Biochemist: The target is ubiquitin carboxyl-terminal hydrolase 2: MWSKYLEREDSKIVDVFVGQLKSSLTCSHCGFCSTVFDPFWDLSLPIAKQGYGDVSLMDCMRLFTKEDVLDGDEKPTCYRCKARRRCTKKFTIQKFPKILVLHLKRFSEARRTSKLSTFVNFPMKDLDLREFASQHSNAVYNLYAVSNHSGTTMGGHYTAYCRSPSSGEWYTFNDSRVTPMSSSQVRSSDAYVLFYELASSSRM

The starting nanobody is: QLQLVESGGGLVQAGGSMRLSCAASGTIFFNEMGWHRQAPGKQRELVAKIINELYIEDDSVKGRFTISRDNTKNTVYLQMNSLKVEDTAVYYCAARSTQGGGADYWGQGTQVTVSS

Predicted complex (target, then binder):
């Protein structure tokens, strides 16, 4: 009985939060492609370097999915060639979760005490991720919550902005205090985790 | 706040075996996980890693060390067999959550000492 409750609870959580990445590894010599599917609960997005204009969340997604080259001492053995070859690796999203959790990687591994405060322009509505799909998918999302951190990695303060599902209004959660806020204030440089929900689309 | 938590390590006789494990706290997807080592006076070097379920192993440990990953957890293991004195080093767990560049996350390291 107890294990059956756990299995049901685990299945519901998995259905809501877990997506699937498709990893394709292609041999640059012969074109042989191996494919692996990995579950994900959330994604850690690199913050794109600021060029002309603001850094967008789509820029960060494109950087996350950009082809990676395995060369030098990282060359894998190609199954077809039977020799170590330069290969490329690319992610696509095979299964889009109902709740998409995106972590903006603001912590510098090199210093461990540095924090990136780059503003990332993330959409409130209609985040369209279909360009990253491996197949036709319902992949348009709306923002419903943001976790914020202010201060340094050595110390700081965490808050959240959340949208009420019933009213659509936004609220600031600051420790035990809950206060209304304008939706115009939701996007800030303090955002470090973004919570997106799959849009209620009637398209079939 | 992601942490890599290493376990295992210690003293072992040459010819012996040892298993290291490393678990990542949290639920972030990792593109790769693996092990590096640093012997006294030497540069940190790759021992083994898993990318896309492919195993990349340094030639000096091929056939003796086996890397594996728990598909349901962010946990990686290093089974070290037929240990040699030259395997003595600090072993670091490493992980990468993005593509490109080097490892994004490092453990604190665990000492492995192989006595003759």
């Amino acid at each position: 009985m107890w294990s059956k409750y756990l299995e049901r609870e685990d299945s519901k959580i998995v259905d809501v939060f877990v997506g699937q990445l498709k990893s394709s590894l292609t041999c640059s010599h012969c074109g042989f492609c191996s494919t692996v599917f990995d579950p994900f609960w959330d994604l850690s997005l690199p913050i794109a370097k600021q060029g002309y204009g603001d850094v967008s969340l789509m820029d960060c997604m494109r950087l996350f999915t950009k082809e990676d080259v395995l060369d030098g001492d990282e060359k894998p053995t190609c199954y077809r060639c039977k020799a170590r070859r330069r290969c490329t690796k690319k992610f696509t999203i095979q299964k889009f979760p109902k709740i998409l959790v995106l972590h903006l990687k603001r912590f510098s591994e090199a210093r461990r005490t540095s924090k990136l405060s780059t503003f990332v322009n993330f959409p409130m509505k209609d985040l369209d991720l279909r360009e990253f799909a491996s197949q036709h998918s319902n992949a348009v999302y709306n923002l419903y919550a943001v976790s914020n951190h202010s201060g340094t990695t050595m110390g700081g303060h965490y808050t959240a902005y959340c949208r009420s599902p019933s009213s659509g209004e936004w609220y600031t959660f600051n420790d035990s205090r809950v206060t209304p806020m304008s939706s115009s204030q939701v996007r800030s440089s303090d955002a470090y985790v973004l919570f997106y929900e799959l849009a209620s689309s009637s398209r079939m | 706040q992601l942490q890599l938590v290493e376990s295992g390590g210690g003293l072992v006789q040459a010819g012996g075996s040892m298993r290291l494990s490393c678990a990542a706290s949290g639920t972030i997807f990792f593109n790769e996980m693996g092990w590096h080592r640093q012997a006294p006076g030497k540069q940190r070097e790759l021992v083994a890693k898993i990318i896309n379920e492919l195993y990349i192993e340094d030639d000096s440990v091929k056939g003796r060390f086996t890397i594996s990953r728990d598909n349901t957890k962010n946990t990686v293991y290093l089974q070290m067999n037929s240990l040699k004195v030259e395997d003595t080093a600090v072993y670091y767990c490493a992980a990468r959550s993005t593509q490109g560049g080097g490892a994004d996350y490092w453990g604190q390291g665990t000492q492995v000492t192989v006595s003759s």

Structural biologist: All the structures and binding outcomes here are computed, not measured.

Biochemist: Numbering each chain sequentially, binder Phe29 lies against target Leu21, Asp38, Phe40 and Phe91, while binder Asn52 hydrogen-bonds to target Ser23 and touches Val36. Briefly, what do Phe29Ile and Asn52Pro do to binding?

Structural biologist: They are predicted to impair it severely, leaving no reliable pose. Losing either the aromatic packing or the hydrogen bond could be responsible.

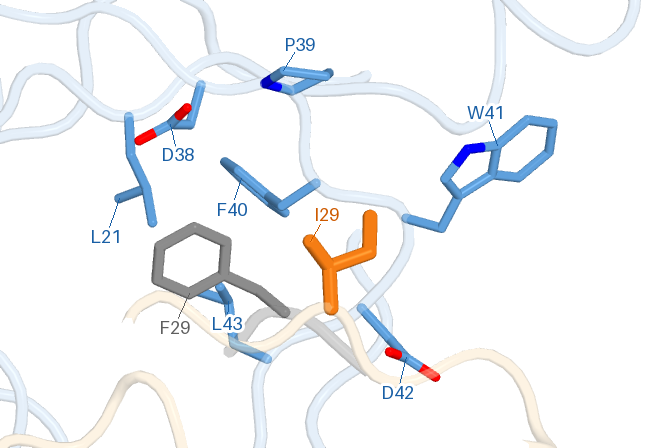
Phe29Ile is overlaid on the parent's pose near target Leu21, Asp38 and Phe40, with the old side chain gray, the new one orange and target residues blue. Dashes in these pictures mark polar contacts in a single prediction; only those that persist from model to model count as bonds in the text.

Biochemist: How would you characterise Asn52Phe with Ser97Leu? Binder Ser97, in CDR3, only grazes target Ser44, Phe64 and Lys105.

Structural biologist: Predicted binding is greatly impaired, and the nanobody cannot be placed with confidence. Phenylalanine cannot replace the side-chain bond to target Ser23, though either mutation may contribute.

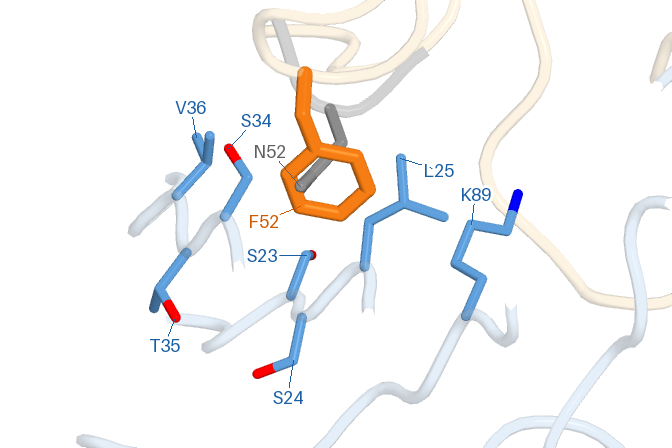
Asn52Phe is shown near target Ser23, Leu25 and Val36.

Biochemist: Asn52Tyr alone changes that same partner of target Ser23. True or false: it binds about as well as the parent sequence?

Structural biologist: False; it is predicted to bind far worse, with no dependable pose. This CDR2 site probably suits a small polar amide and lacks room for a ring.

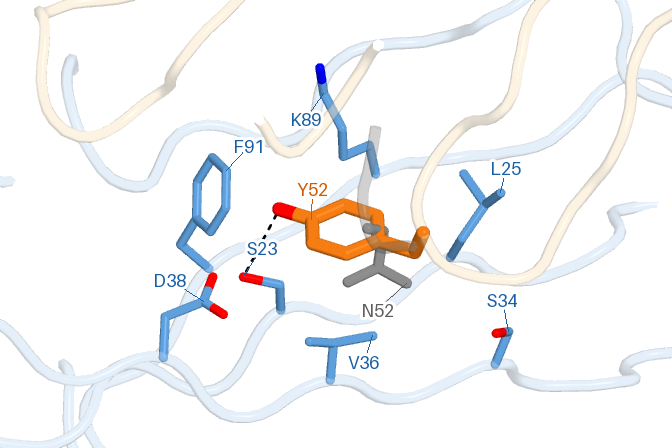
Asn52Tyr is shown near target Ser23, Ser34 and Val36.

Biochemist: Binder Ile28 touches target Ser44 and His103, its backbone bonding to Asp42, while binder Tyr105 brushes target Ser44 and Lys105. Is binding preserved with Ile28Arg and Tyr105Arg?

Structural biologist: Preserved and improved in the prediction, so this becomes the parent sequence. Arg28 hydrogen-bonds to target Ser44, Arg105 forms a salt bridge with target Glu109, and binder Glu32 gains one with target Lys89. Better charge pairing may explain it, but neither mutation can be credited alone.

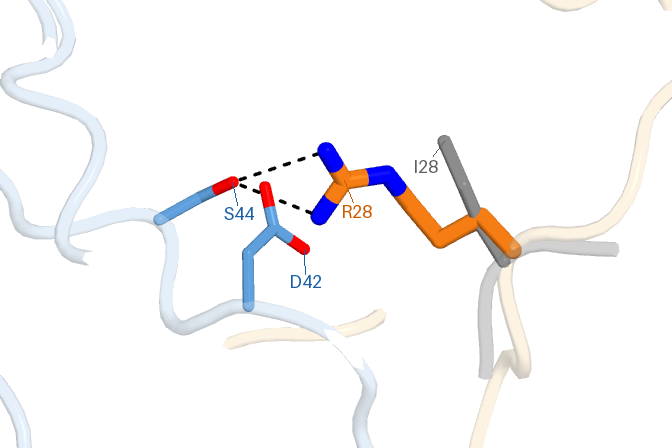
Ile28Arg is shown beside target Asp42 and Ser44, with the old binder overlaid on the new pose.

Biochemist: Binder Glu57 scarcely reaches target Arg84. Does Glu57Ile make the binder less sticky?

Structural biologist: No, it is predicted to become stickier, and the mutation is kept. Ile57 also scarcely reaches that arginine. Binder Glu53 gains a hydrogen bond to target Ser34, but the contacts at position 57 don't explain the improvement.

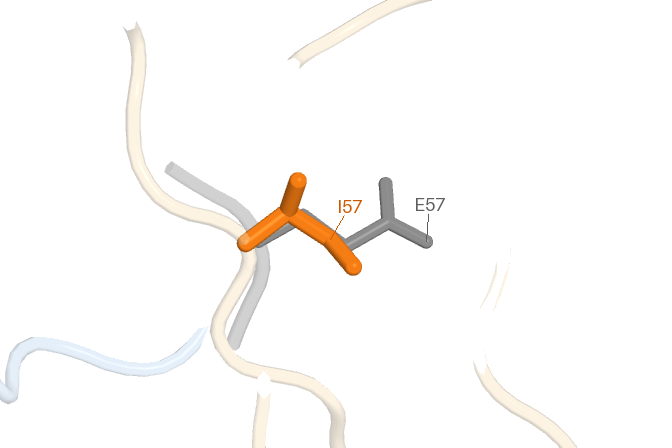
Glu57Ile is shown with no target residue close enough to draw.

Biochemist: Binder Arg28 now pairs with target Asp42, binder Arg96 pairs with target Asp68, and binder Ser97 has no steady partner. Do Arg28Ile, Arg96Lys and Ser97Arg improve recognition?

Structural biologist: Yes, modelled recognition improves, and all three join the parent sequence. Ile28 and Lys96 make little or no contact, but Arg97 takes over the salt bridge to target Asp42 and rests on Ser44, whose backbone now bonds to binder Thr98. That patch may be better served from CDR3 than from CDR1.

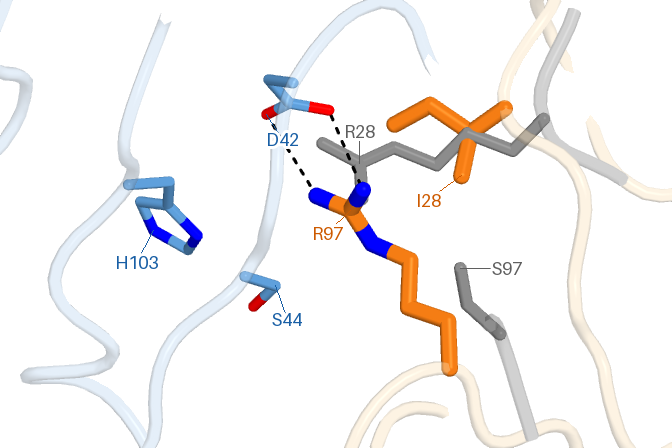
Ser97Arg and Arg28Ile are shown near target Asp42, Ser44 and His103.

Biochemist: Binder Thr27 grazes target Trp41, and binder Asn31 hydrogen-bonds to target Ser23, Asp38 and Lys89. Briefly, Thr27Trp with Asn31Leu?

Structural biologist: They impair predicted binding. Trp27 settles against target Trp41, and Leu31 against target Asp38 and Phe91, but the amide's hydrogen bonds are gone. The added packing apparently cannot repay that loss at such a polar site.

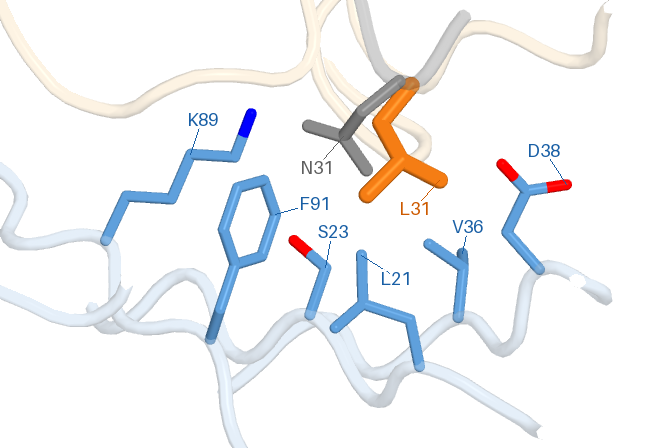
Asn31Leu is shown near target Ser23, Asp38, Lys89 and Phe91.

Biochemist: Asn31Pro replaces the same amide, and Asp104Lys replaces the salt-bridge partner of target Lys105. How does that variant fare?

Structural biologist: Computed binding is greatly impaired. Pro31 only brushes target Asp38, and Lys104 finds no stable partner. Proline cannot donate hydrogen bonds, and target Lys105 may repel the new lysine, so both could hurt.

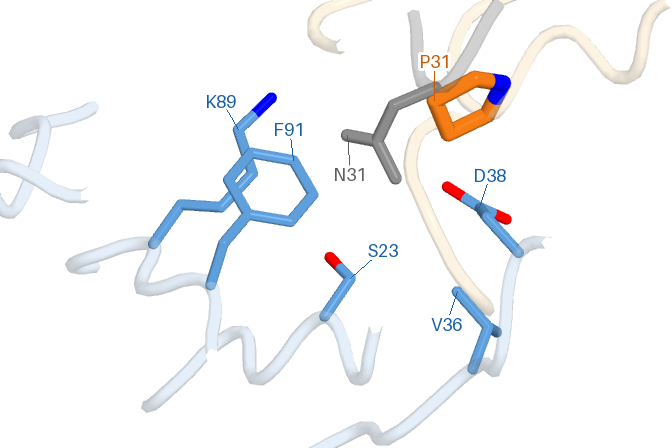
Asn31Pro is shown near target Ser23, Asp38 and Lys89.

Biochemist: Binder Asn52 now bonds to target Ser23 and the backbone of Ser34, beside Leu25 and Val36. True or false: Asn52Tyr binds about as well as the current parent sequence?

Structural biologist: False; it is again expected to bind far worse, with no trustworthy pose. The asparagine's close fit against these target strands probably excludes tyrosine.

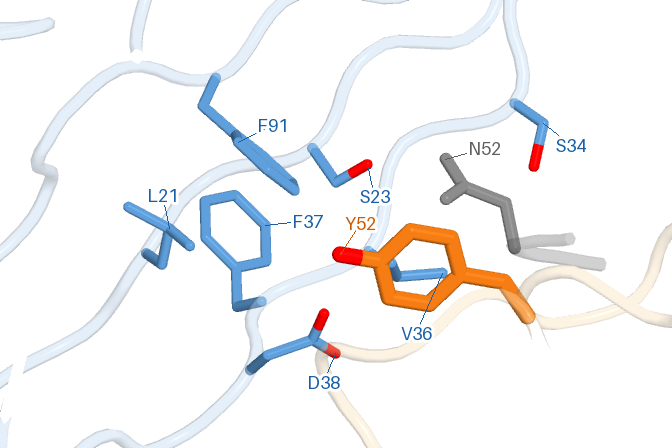
Asn52Tyr is overlaid on the parent's pose near target Ser23, Ser34 and Val36.

Biochemist: Binder Phe29 rests on target Asp38, binder Ile57 grazes target Arg84, and binder Asp104 pairs with target Lys105. Is binding preserved with Phe29Arg, Ile57Gln and Asp104Tyr?

Structural biologist: No, it is predicted to fall sharply. Arg29 forms a salt bridge with target Asp38, but binder Asn31 loses its bond to that aspartate. Tyr104 holds nothing steadily, and Gln57 remains marginal. The new ion pair seems not to cover the polar contacts lost.

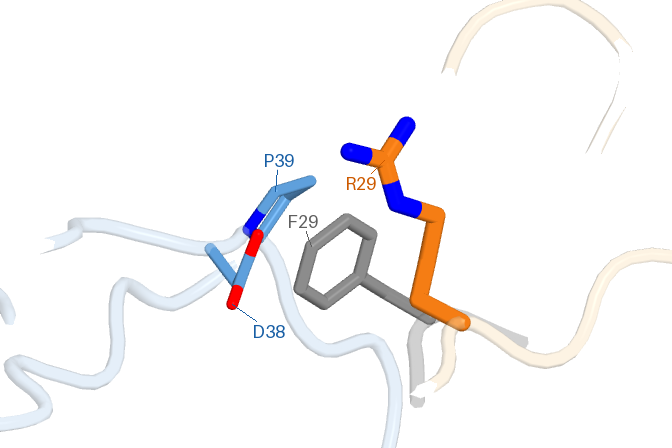
Phe29Arg is shown beside target Asp38 and Pro39.

Biochemist: Next come Asn52Leu, Leu54Met and Arg97His. The asparagine bonds to target Ser23 and Ser34, the leucine touches target Leu25 and Pro76, and the arginine pairs with target Asp42. Is the binder less sticky?

Structural biologist: Yes, far less sticky in the prediction. Leu52 fits against the same strands without hydrogen bonds, Met54 adds contact with target Phe32, and His97 loses the salt bridge. Nonpolar contact again looks like a poor substitute for polar pairing.

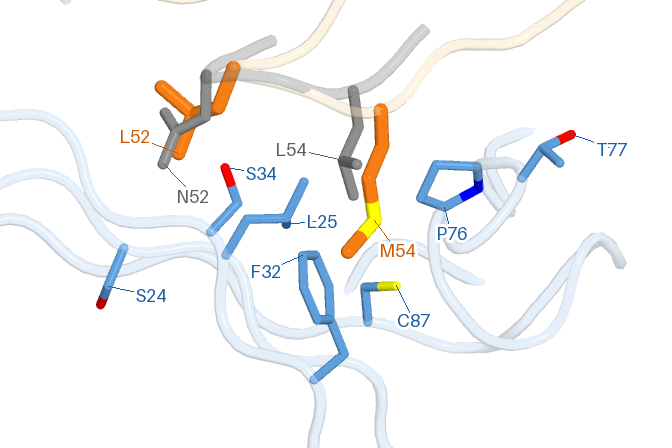
Leu54Met and Asn52Leu are shown near target Leu25, Phe32, Ser34 and Pro76.

Biochemist: Binder Ile56 lies on target Glu74 and Pro76, binder Lys96 skims target Asp68, and binder Arg97 holds target Asp42. Do Ile56Thr, Lys96Asp and Arg97Pro improve recognition?

Structural biologist: No, predicted recognition worsens. Thr56 hydrogen-bonds to the target backbone at Glu74 and Lys75, but Asp96 and Pro97 make no lasting contact. Removing positive charge near the target's aspartates plausibly outweighs the new bonds.

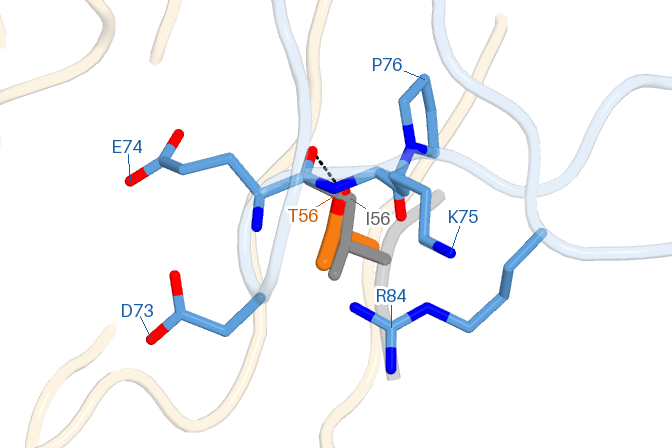
Ile56Thr is shown near target Glu74, Lys75 and Pro76.

Biochemist: Binder Ile51 touches target Leu25, binder Asn52 bonds to target Ser23 and Ser34, and binder Gln99 bonds to the target backbone at Phe64 and Lys66. Briefly, Ile51Phe, Asn52Tyr and Gln99Glu?

Structural biologist: They severely impair computed binding, and no convincing pose emerges. Asn52Tyr does that by itself, so this says little about the other two.

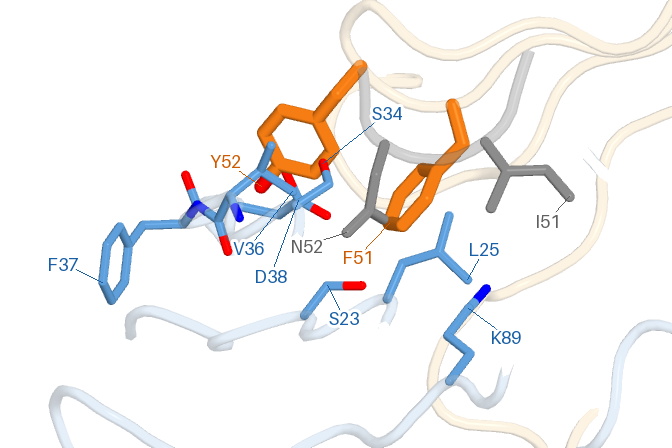
Asn52Tyr and Ile51Phe are overlaid on the parent's pose near target Ser23, Leu25 and Val36.

Biochemist: How would you characterise Phe29Leu, Asn52Glu and Tyr55Arg? The phenylalanine touches target Asp38, the asparagine holds those same serines, and the tyrosine bonds backbone to backbone with target Thr77.

Structural biologist: Binding is predicted to be greatly impaired, with the pose too uncertain to read. I suspect the longer, charged side chain at position 52, given the other variants there, but it isn't isolated.

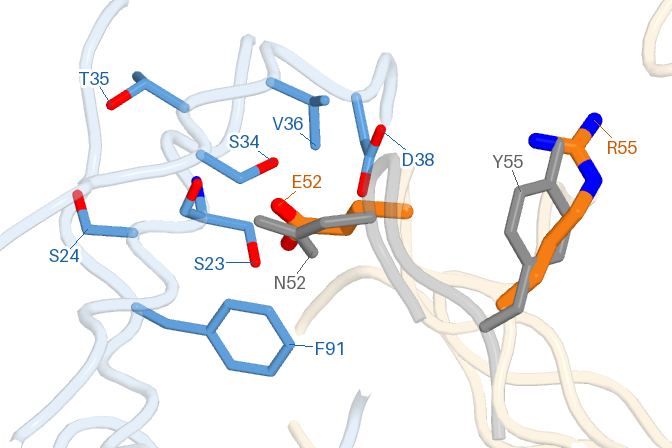
Asn52Glu and Tyr55Arg are overlaid on the parent's pose near target Ser23, Ser34 and Val36.

Biochemist: Ile56Arg replaces the side chain lying on target Glu74 and Pro76. True or false: binding stays about equal?

Structural biologist: False; the variant is modelled to bind worse. Arg56 bonds to the backbone of target Asp73 but sits against target Arg84. Repulsion between the arginines and loss of the original packing are the likely costs.

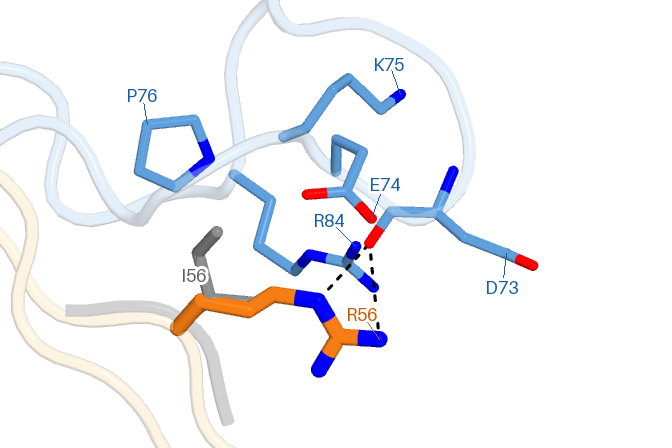
Ile56Arg is shown near target Asp73, Glu74 and Arg84.

Biochemist: Binder Gln99 touches target Phe91 as well as bonding to Phe64 and Lys66. Is binding preserved with Gln99Ser?

Structural biologist: No, predicted binding is reduced. Ser99 bonds instead to the target backbone at Asp42 and Ser44, and binder Thr98 loses its own bond there. Serine is probably too short to reach glutamine's partners, so the loop settles differently.

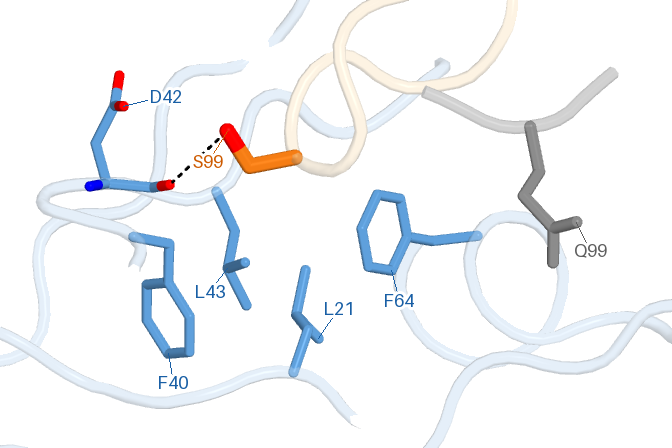
Gln99Ser is shown near target Asp42 and Phe64, with the old binder overlaid on the new pose.

Biochemist: Binder Glu32 pairs with target Lys89 and binder Arg97 with target Asp42, while binder Arg105 now only grazes target Glu109. Do Glu32Ala, Arg97Leu and Arg105Tyr make the binder less sticky?

Structural biologist: Yes, less sticky by prediction. Ala32 and Tyr105 have no steady partners, and Leu97 just brushes target Ser44 and Phe64. The missing salt bridges are a likely cause, though their shares can't be separated.

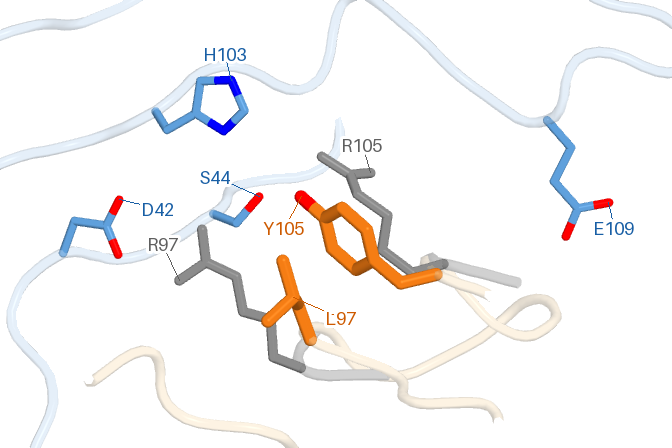
Arg97Leu and Arg105Tyr are shown near target Asp42, Ser44 and Glu109.

Biochemist: Binder Ile51 sits against target Leu25. Does Ile51Asn improve recognition?

Structural biologist: No, computed recognition worsens drastically, and the nanobody finds no reliable placement. A polar amide is presumably a poor match for that hydrophobic surface.

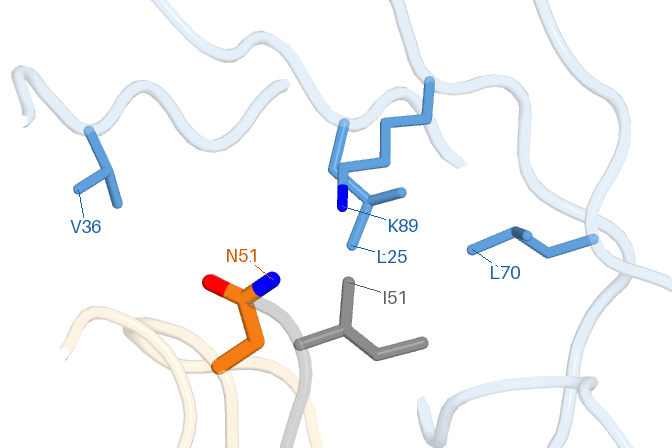
Ile51Asn is shown near target Leu25, Val36 and Leu70.

Biochemist: Which variant ranks best overall?

Structural biologist: The one carrying Glu57Ile, Arg96Lys, Ser97Arg and Tyr105Arg, with position 28 back at isoleucine. It is predicted to bind far better than the starting nanobody, through a confidently modelled interface: QLQLVESGGGLVQAGGSMRLSCAASGTIFFNEMGWHRQAPGKQRELVAKIINELYIIDDSVKGRFTISRDNTKNTVYLQMNSLKVEDTAVYYCAAKRTQGGGADRWGQGTQVTVSS

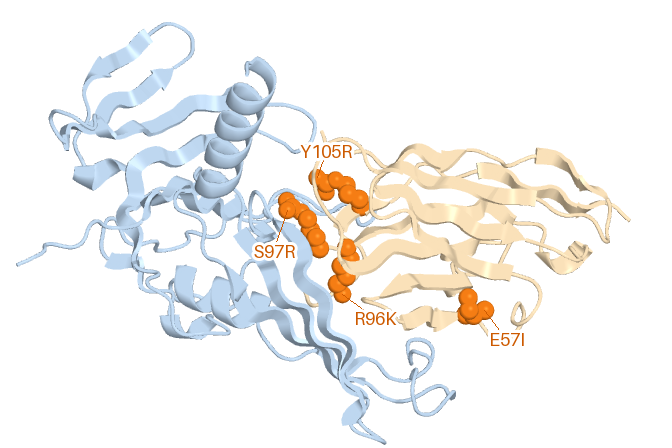
The whole complex is shown with the target pale blue, the binder pale orange and the side chains that differ from the start as orange spheres.

Biochemist: So what does this target want from a binder?

Structural biologist: The predictions favor compact amides against the target's strands: binder Asn52 bonding to target Ser23 and Ser34, and binder Asn31 to target Ser23, Asp38 and Lys89. Beside them they favor aliphatic side chains, with binder Ile51, Leu54 and Ile56 covering target Leu25 and Pro76. In CDR3, they favor Gln99, long enough to reach the target backbone at Phe64 and Lys66.

Complementary charges appear to help too: binder Arg97 with target Asp42, binder Glu32 with target Lys89, and binder Asp104 with target Lys105. Single mutations support the choices at 51, 52, 56 and 99; the rest are inferred from contacts and combined changes.

The predictions disfavor replacing Asn52, a polar amide at 51, arginine at 56 near target Arg84, a short side chain at 99, and trading hydrogen bonds or salt bridges for extra nonpolar contact.